# Editing a minibinder against a TetR-family regulator

The target is a transcriptional regulator from Lachnospiraceae, a TetR C-terminal Firmicutes type domain-containing protein.

Target sequence: MATGLLSGFDRAEDKCFDNIDTGNTDEIWNISSDAIREFIHYIYMHFDIFKLIICCSDGTEYNNYIDRIVERELNSMYRMYEALDEKGISYNRVAKNELHMIIHAYYACIFETVLHDFSKETALDSVQSLSSFFTAGWRKLLQI

Starting minibinder: SSSVKNAVLSRLADFIAVLLGIVYKDRLKKAKSEEEAEEVVEDKAEKLDEVERLLSEGDIEGLMELLEEYASQ

Predicted complex (target, then binder):
Amino acid sequence: MATGLLSGFDRAEDKCFDNIDTGNTDEIWNISSDAIREFIHYIYMHFDIFKLIICCSDGTEYNNYIDRIVERELNSMYRMYEALDEKGISYNRVAKNELHMIIHAYYACIFETVLHDFSKETALDSVQSLSSFFTAGWRKLLQI
Amino acid sequence: SSSVKNAVLSRLADFIAVLLGIVYKDRLKKAKSEEEAEEVVEDKAEKLDEVERLLSEGDIEGLMELLEEYASQ
């Protein structure tokens, strides 16, 4: 079941990555930043539901929401690597364990906005700052 | 853009899958027989298939309706 969901999403991302130009990888970062801001809008439309999942999940399943997101983002990173390789774009390959740590940290920071009951406006401002911070880190590590 | 919409859809599907996991774990604990437990597992699988269908159709509203349905349980 989860594999089928990943497969559908993977095909949509492959189309995005196929359009990467050698001289312009900025689109990847813009799409990522825009997606998180839009996701915040949906979270705040249904805030109590999302907070329940993030904060008050039963037992061992609580940690699975971040792990599911991280696994999807890891797969997305490897598809990006394949696209860069195919197009001959130079980049620095980051080890899988380091990708996992950084992606996990990113989403944990984002969900602090929910855990601490930020207003929607404060959450959007914070996420913009976090997105800028992590994008700079990714550019440094990946050299793109 | 469609790439932004797809990223949002996948994140919503992930949260719904976690919520379904929580709800159906509780139902499985409450099952009184192996037959009931099998029905719980099968029903979960059907709901996950519905999530996949809504994701493939790009139906954000359908995904949000599922989220609300299961959060009230």

Every structure and binding effect here is predicted by computer rather than measured in a laboratory.

## Round 1: F15W+E52L

What do a larger ring on the binder's first helix and a leucine on its second do? The modelled interaction gets weaker. Binder Phe15 sits among the target's Phe39, Phe50, Ile53 and other hydrophobic residues, while Glu52 touches target Leu5. The variant cannot be placed reliably, so contacts offer no explanation. The starting design remains the incumbent.

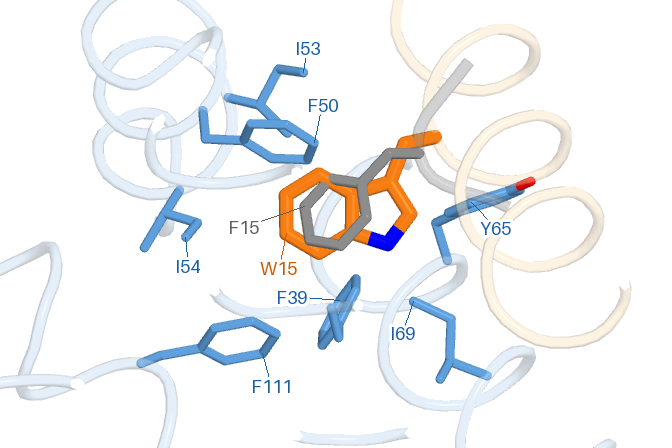
F15W, with the old side chain gray, the new one orange, and target residues including Phe39, Phe50 and Tyr65 blue. These views use one predicted model apiece and draw its polar contacts as dashes; the text counts only contacts that most of the models share.

## Round 2: F15E+E52Q

How do glutamate and glutamine fare at the same positions? They are predicted to weaken binding. Again no dependable pose emerges, though burying a charge in Phe15's oily surroundings would probably be costly.

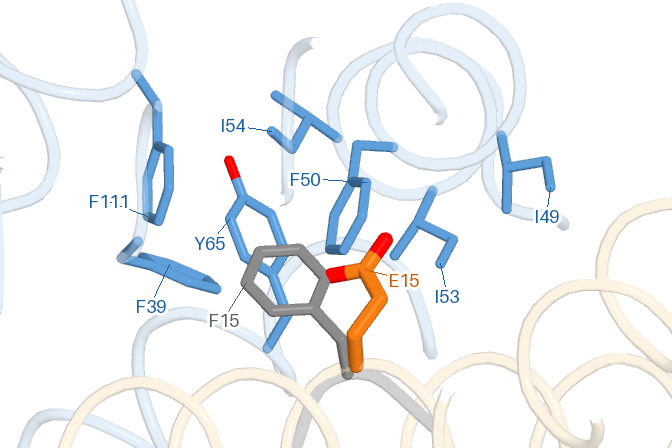
F15E laid onto the earlier pose, near target Phe50, Ile53 and Tyr65.

## Round 3: R11Y+S56D

What if binder Arg11 becomes tyrosine and Ser56 becomes aspartate? The modelled interaction gets much stronger, and both changes enter the incumbent.

On the first helix, Arg11 touches target Phe39, forms a salt bridge with Glu73 and hydrogen bonds to Tyr107. Tyr11 gives up the bridge but keeps the rest, adding packing against target Ala35 and Ile36 and a backbone hydrogen bond to Tyr65. A ring with a polar tip seems suited to this largely hydrophobic site. Binder position 56 makes no lasting contact either way, which points toward the tyrosine without isolating it.

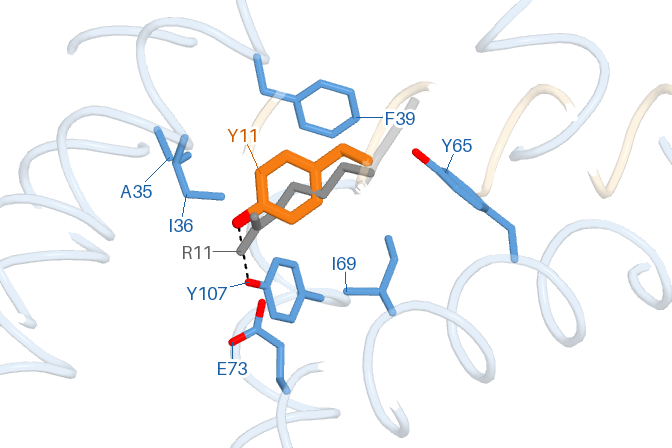
R11Y among target Ala35, Ile36, Phe39, Glu73 and Tyr107.

## Round 4: D14S+A71F

What comes of shortening binder Asp14 and enlarging Ala71 on the third helix? Predicted binding weakens. Asp14 forms a salt bridge with target Arg72, whereas Ser14 hydrogen bonds to target Glu13 in a shifted pose. Phe71 keeps the contact with target Ile49 and adds Asp48. These gains may not repay the lost charge pair.

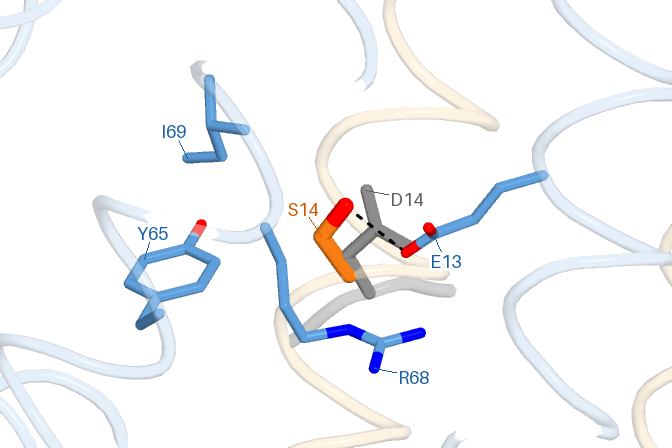
D14S with the old binder laid onto the new pose, near target Glu13, Tyr65 and Arg68.

## Round 5: N6K+V18I

Do lysine at 6 and isoleucine at 18 make a difference? The modelled interaction is about the same, so the incumbent stays. Lys6 touches target Ala12 just as Asn6 does. Ile18 keeps target Tyr65 but exchanges Glu61 and Asn64 for Ile53 and Arg68, apparently an even trade.

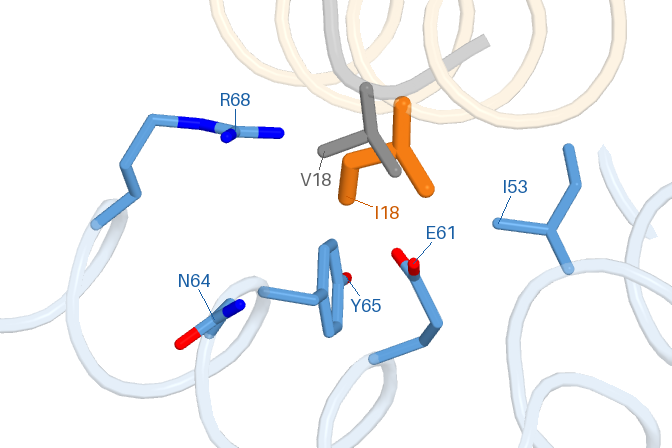
V18I beside target Ile53, Glu61, Asn64, Tyr65 and Arg68.

## Round 6: Y11F+V51S

What happens when binder Tyr11 loses its hydroxyl and Val51 becomes serine? The pair is predicted to weaken binding sharply. Phe11 retains the ring's packing but cannot hydrogen bond to target Tyr107. On the second helix, Ser51 only grazes target Leu5, which valine rests against. Either loss could matter.

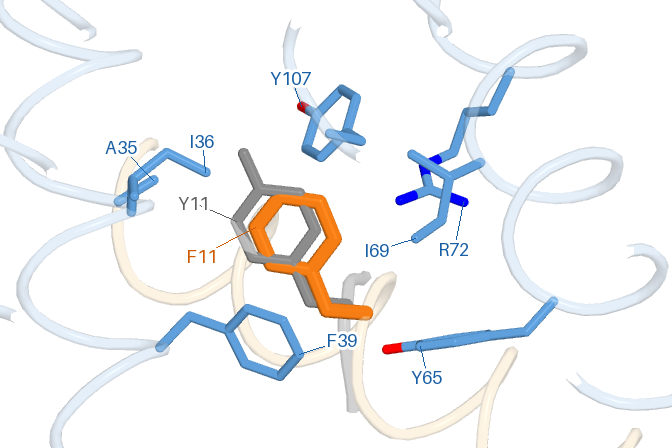
Y11F among target Phe39, Ile69 and Tyr107.

## Round 7: D14L+M64F

How does the target receive leucine at binder position 14 and phenylalanine at 64? The modelled interaction gets far weaker. Leu14 lies against target Tyr65, Arg68 and Ile69 but has no charge to pair with Arg72. Phe64 keeps methionine's partners, target Tyr42 and His46, while binder Glu68 loses its hydrogen bond to that histidine. Packing seems a poor substitute for these polar contacts.

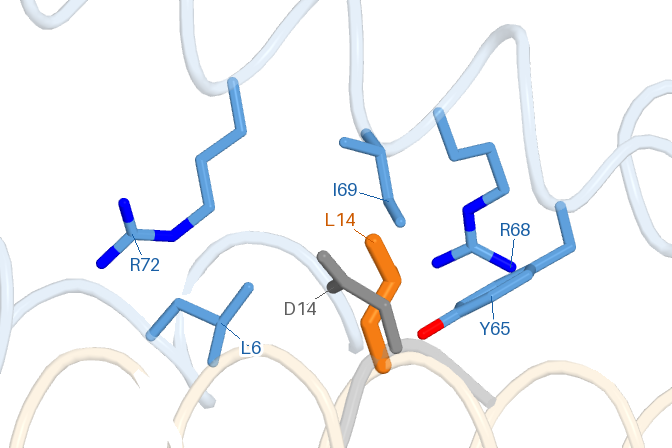
D14L beside target Tyr65, Arg68, Ile69 and Arg72.

## Round 8: F15L+M64K

What about leucine at 15 together with lysine at 64? Predicted binding falls steeply. In the incumbent, Phe15 meets target Ile49, Phe50, Ile53 and Tyr65, and Met64 lies against target Tyr42 and His46. A charge may be unwelcome beside those rings, but without a trustworthy pose the cause stays open.

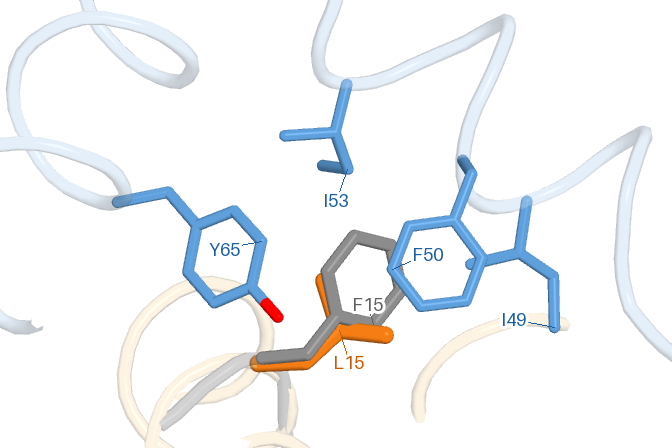
F15L with target Ile49, Phe50, Ile53 and Tyr65.

## Round 9: Y11F+L19F

Where do phenylalanines at both 11 and 19 lead? They give a much weaker modelled interaction. Phe19 preserves leucine's contact with target Ile53 and adds Ile49, while Phe11 again lacks the bond to target Tyr107. Suspicion of the missing hydroxyl grows.

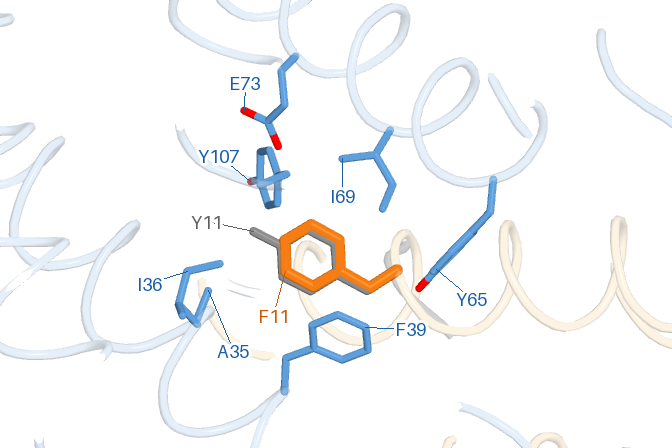
Y11F near target Ile36, Phe39 and Tyr107.

## Round 10: D14R+I22G

What follows from reversing the charge at 14 and removing the side chain at 22? These changes are predicted to weaken binding. Arg14 trades the bridge to target Arg72 for bridges to Glu13 and Glu73, and Gly22 loses isoleucine's contact with target Glu61. The pose shifts, and binder Tyr11 hydrogen bonds to target Tyr106 instead of Tyr107 and Tyr65. The new charge pairs may come at the expense of the neighboring fit.

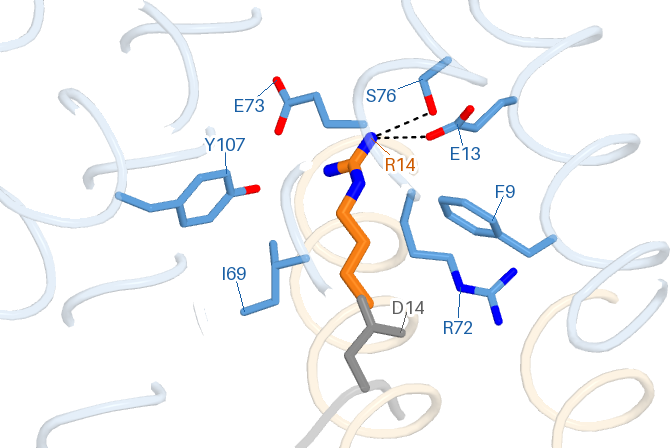
D14R among target Glu13, Arg72, Glu73 and Ser76.

## Round 11: V4N+E68S

How do asparagine at 4 and serine at 68, near opposite ends of the binder chain, perform? The modelled interaction weakens greatly. Val4 rests on target Ile31, Asp34 and Ala35; Asn4 gains a hydrogen bond to the Ala35 backbone but leaves Ile31. Ser68 hardly reaches target His46, glutamate's hydrogen bond partner. Both sites may contribute.

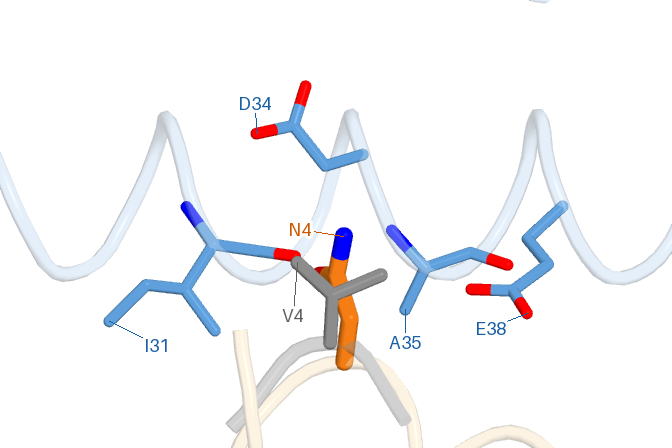
V4N beside target Ile31, Asp34, Ala35 and Glu38.

## Round 12: S10G+F15A

What does trimming binder Ser10 and Phe15 do? Predicted binding is essentially unchanged, and neither change is kept. Gly10 largely withdraws from target Phe9 and Arg72. Ala15 lets go of target Ile49 and Ile53 but still meets Phe50 and Tyr65. For all its contacts, the large ring appears dispensable.

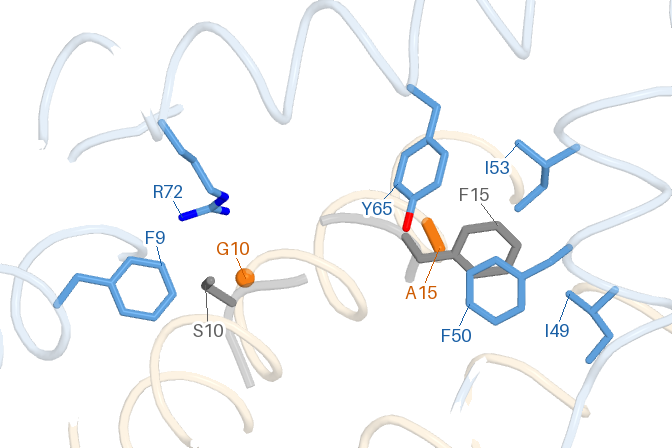
F15A and S10G with target Phe9, Phe50, Tyr65 and Arg72.

## Round 13: Y11F+A13T

How does phenylalanine at 11 combine with threonine at 13? The modelled interaction gets much weaker. Thr13 adds target Leu5 to alanine's contact with Phe9, while Phe11 loses target Ala35 and the Tyr107 hydrogen bond. With three different companion changes, Y11F accompanies a large drop, strongly suggesting that the hydroxyl matters.

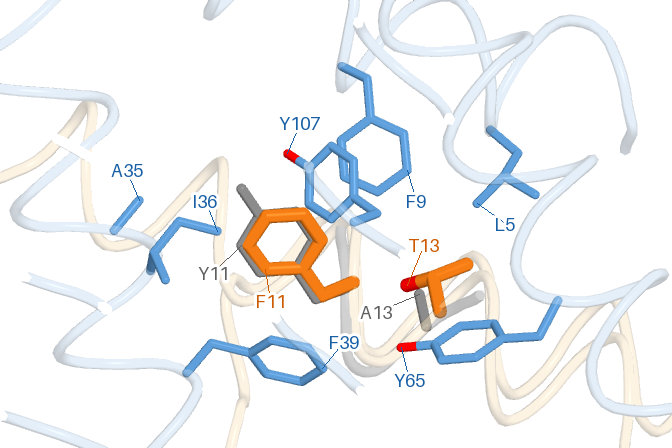
Y11F and A13T with target Leu5, Phe9, Phe39 and Tyr107.

## Round 14: V4I+V51T

What if two binder valines become isoleucine and threonine? The swaps are predicted to weaken binding. Ile4 touches target Glu38 in place of Ile31, and binder Val8 and Tyr11 come away from target Ala35. Thr51, shaped like valine but polar, scarcely meets target Leu5. Even conservative changes seem able to loosen hydrophobic packing.

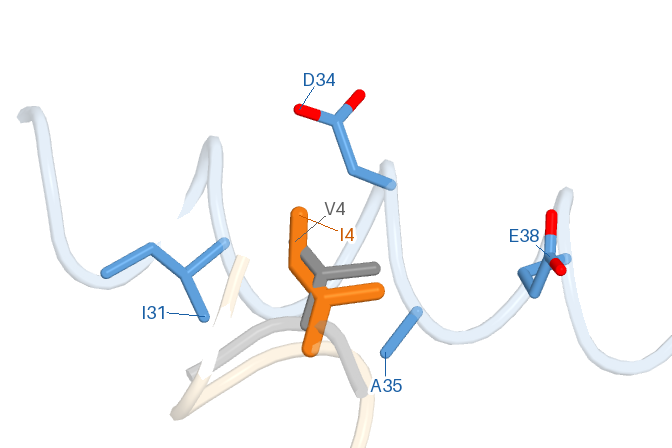
V4I beside target Ile31, Asp34, Ala35 and Glu38.

## Round 15: V8T+L9N

What is the effect of polar side chains at 8 and 9 on the first helix? The modelled interaction gets weaker. Thr8 replaces valine's packing on target Ala35 with a hydrogen bond to its backbone, and Asn9 loses leucine's faint touch on target Phe9. Binder Tyr11 also loses its backbone bond to target Tyr65, which may help offset the gain.

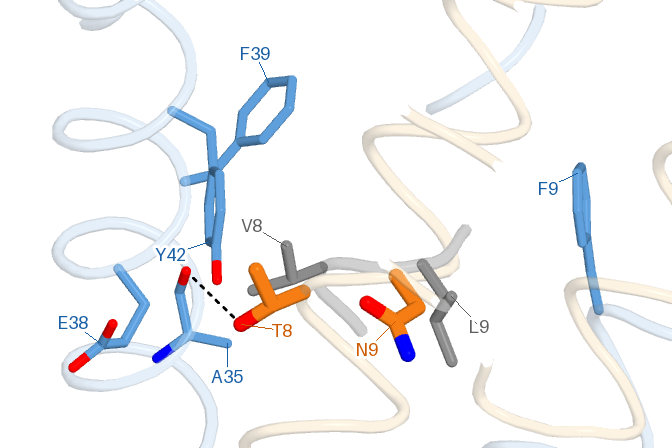
V8T and L9N with target Phe9, Ala35, Glu38 and Tyr42.

## Round 16: L12D+L55I

How does the binder respond to aspartate at 12 and isoleucine at 55? Predicted binding drops heavily. Leu12 lies against target Phe39 and Tyr42, and Leu55 against target Leu5 and Phe9. The variant's placement is uncertain, but an acid among aromatic rings is a plausible culprit.

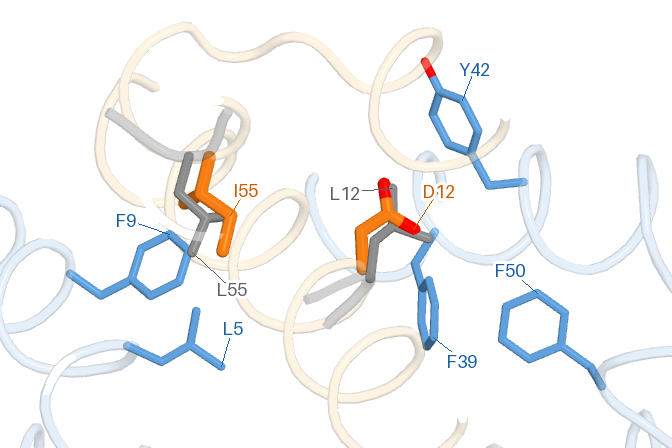
L12D and L55I laid onto the earlier pose, near target Leu5, Phe9, Phe39 and Tyr42.

## Round 17: N6G+D14P

What do glycine at 6 and proline at 14 bring? The modelled interaction becomes far weaker. Gly6 loses asparagine's contact with target Ala12. Pro14 stays against target Tyr65 and Arg68 but forfeits the Arg72 salt bridge. Both residues also tend to destabilize helices, which could add to the cost.

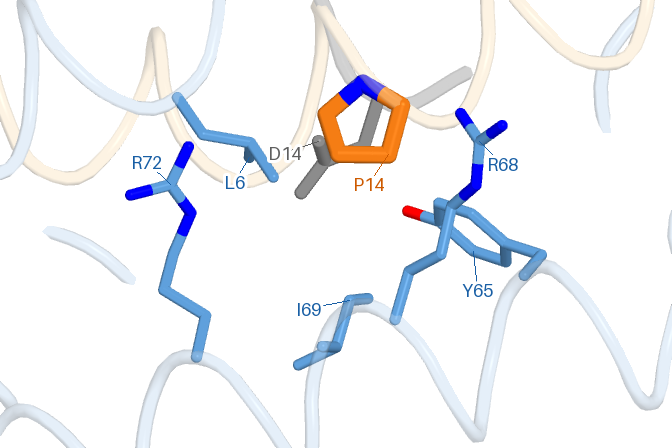
D14P beside target Tyr65, Arg68 and Arg72.

## Round 18: A7R+L55V

What happens when binder Ala7 grows to arginine and Leu55 shrinks to valine? The pair is predicted to strengthen binding, and both changes join the incumbent.

Ala7 only brushes target Ala35. Arg7 extends from the first helix along target Phe9, Ser32 and Ala35 and forms salt bridges with Glu13 and Glu73. It reaches the same acids as Arg14 in round 10, but leaves binder Asp14 available. Val55 keeps target Leu5 and loses Phe9, so arginine is the likelier contributor, though it is not tested alone.

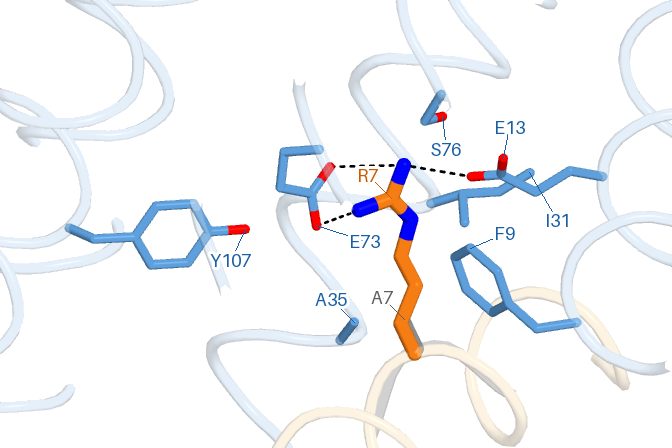
A7R among target Phe9, Glu13, Ala35 and Glu73.

## Round 19: F15A+V18A

How do alanines at both 15 and 18 fare? The modelled interaction gets stronger, and both changes are carried forward.

Ala15 keeps target Phe50 and Tyr65, Ala18 keeps Tyr65, and both release Ile53. Elsewhere, binder Ala13 and Val55 gain target Phe9, and binder Ile22 gains target Cys56. Smaller side chains about a turn apart may let the helix settle more comfortably. F15A with S10G leaves predicted binding level, so the benefit may depend on its companions.

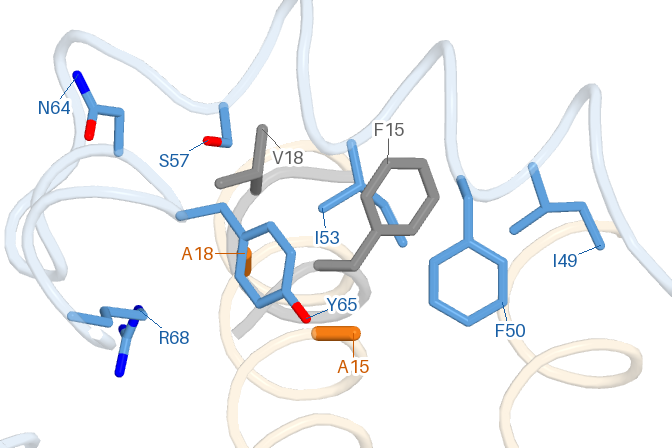
F15A and V18A with target Phe50, Ile53, Asn64 and Tyr65.

## The resulting design

The best design overall carries A7R+R11Y+F15A+V18A+L55V+S56D. Its modelled interaction is much stronger than the starting design's, and its interface is predicted with confidence.

Final sequence: SSSVKNRVLSYLADAIAALLGIVYKDRLKKAKSEEEAEEVVEDKAEKLDEVERLVDEGDIEGLMELLEEYASQ

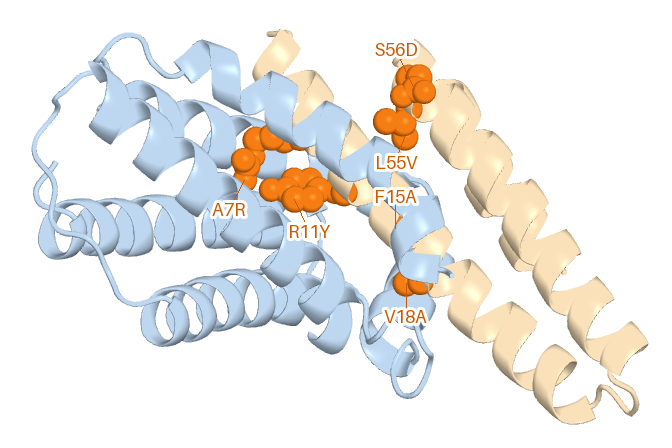
The final complex, with the target pale blue, the binder pale orange and the side chains that differ from the start as orange spheres.

## What this target wants from a binder

The predictions favor an interface carried by the binder's first helix. Position 11 suits tyrosine, with its ring against target Ile36 and Phe39 and its hydroxyl bonded to Tyr107. Complementary charges flank it: arginine at 7 for target Glu13 and Glu73, and aspartate at 14 for target Arg72. Farther along, the models prefer small side chains at 15 and 18 together, facing target Tyr65.

Around this core, they favor keeping the binder's moderate hydrophobic residues: Val4 by target Ile31, Val8 by Ala35, Leu12 by Phe39, and Met64 by Tyr42 and His46. The second helix does best offering nonpolar side chains to target Leu5 and Phe9.

Because every change comes paired, these individual preferences are inferences. Within that limit, the predictions argue against removing the hydroxyl at 11, replacing the acid at 14, putting charges at 12, 15 or 64, making 4, 8 or 51 polar, and placing proline in the first helix.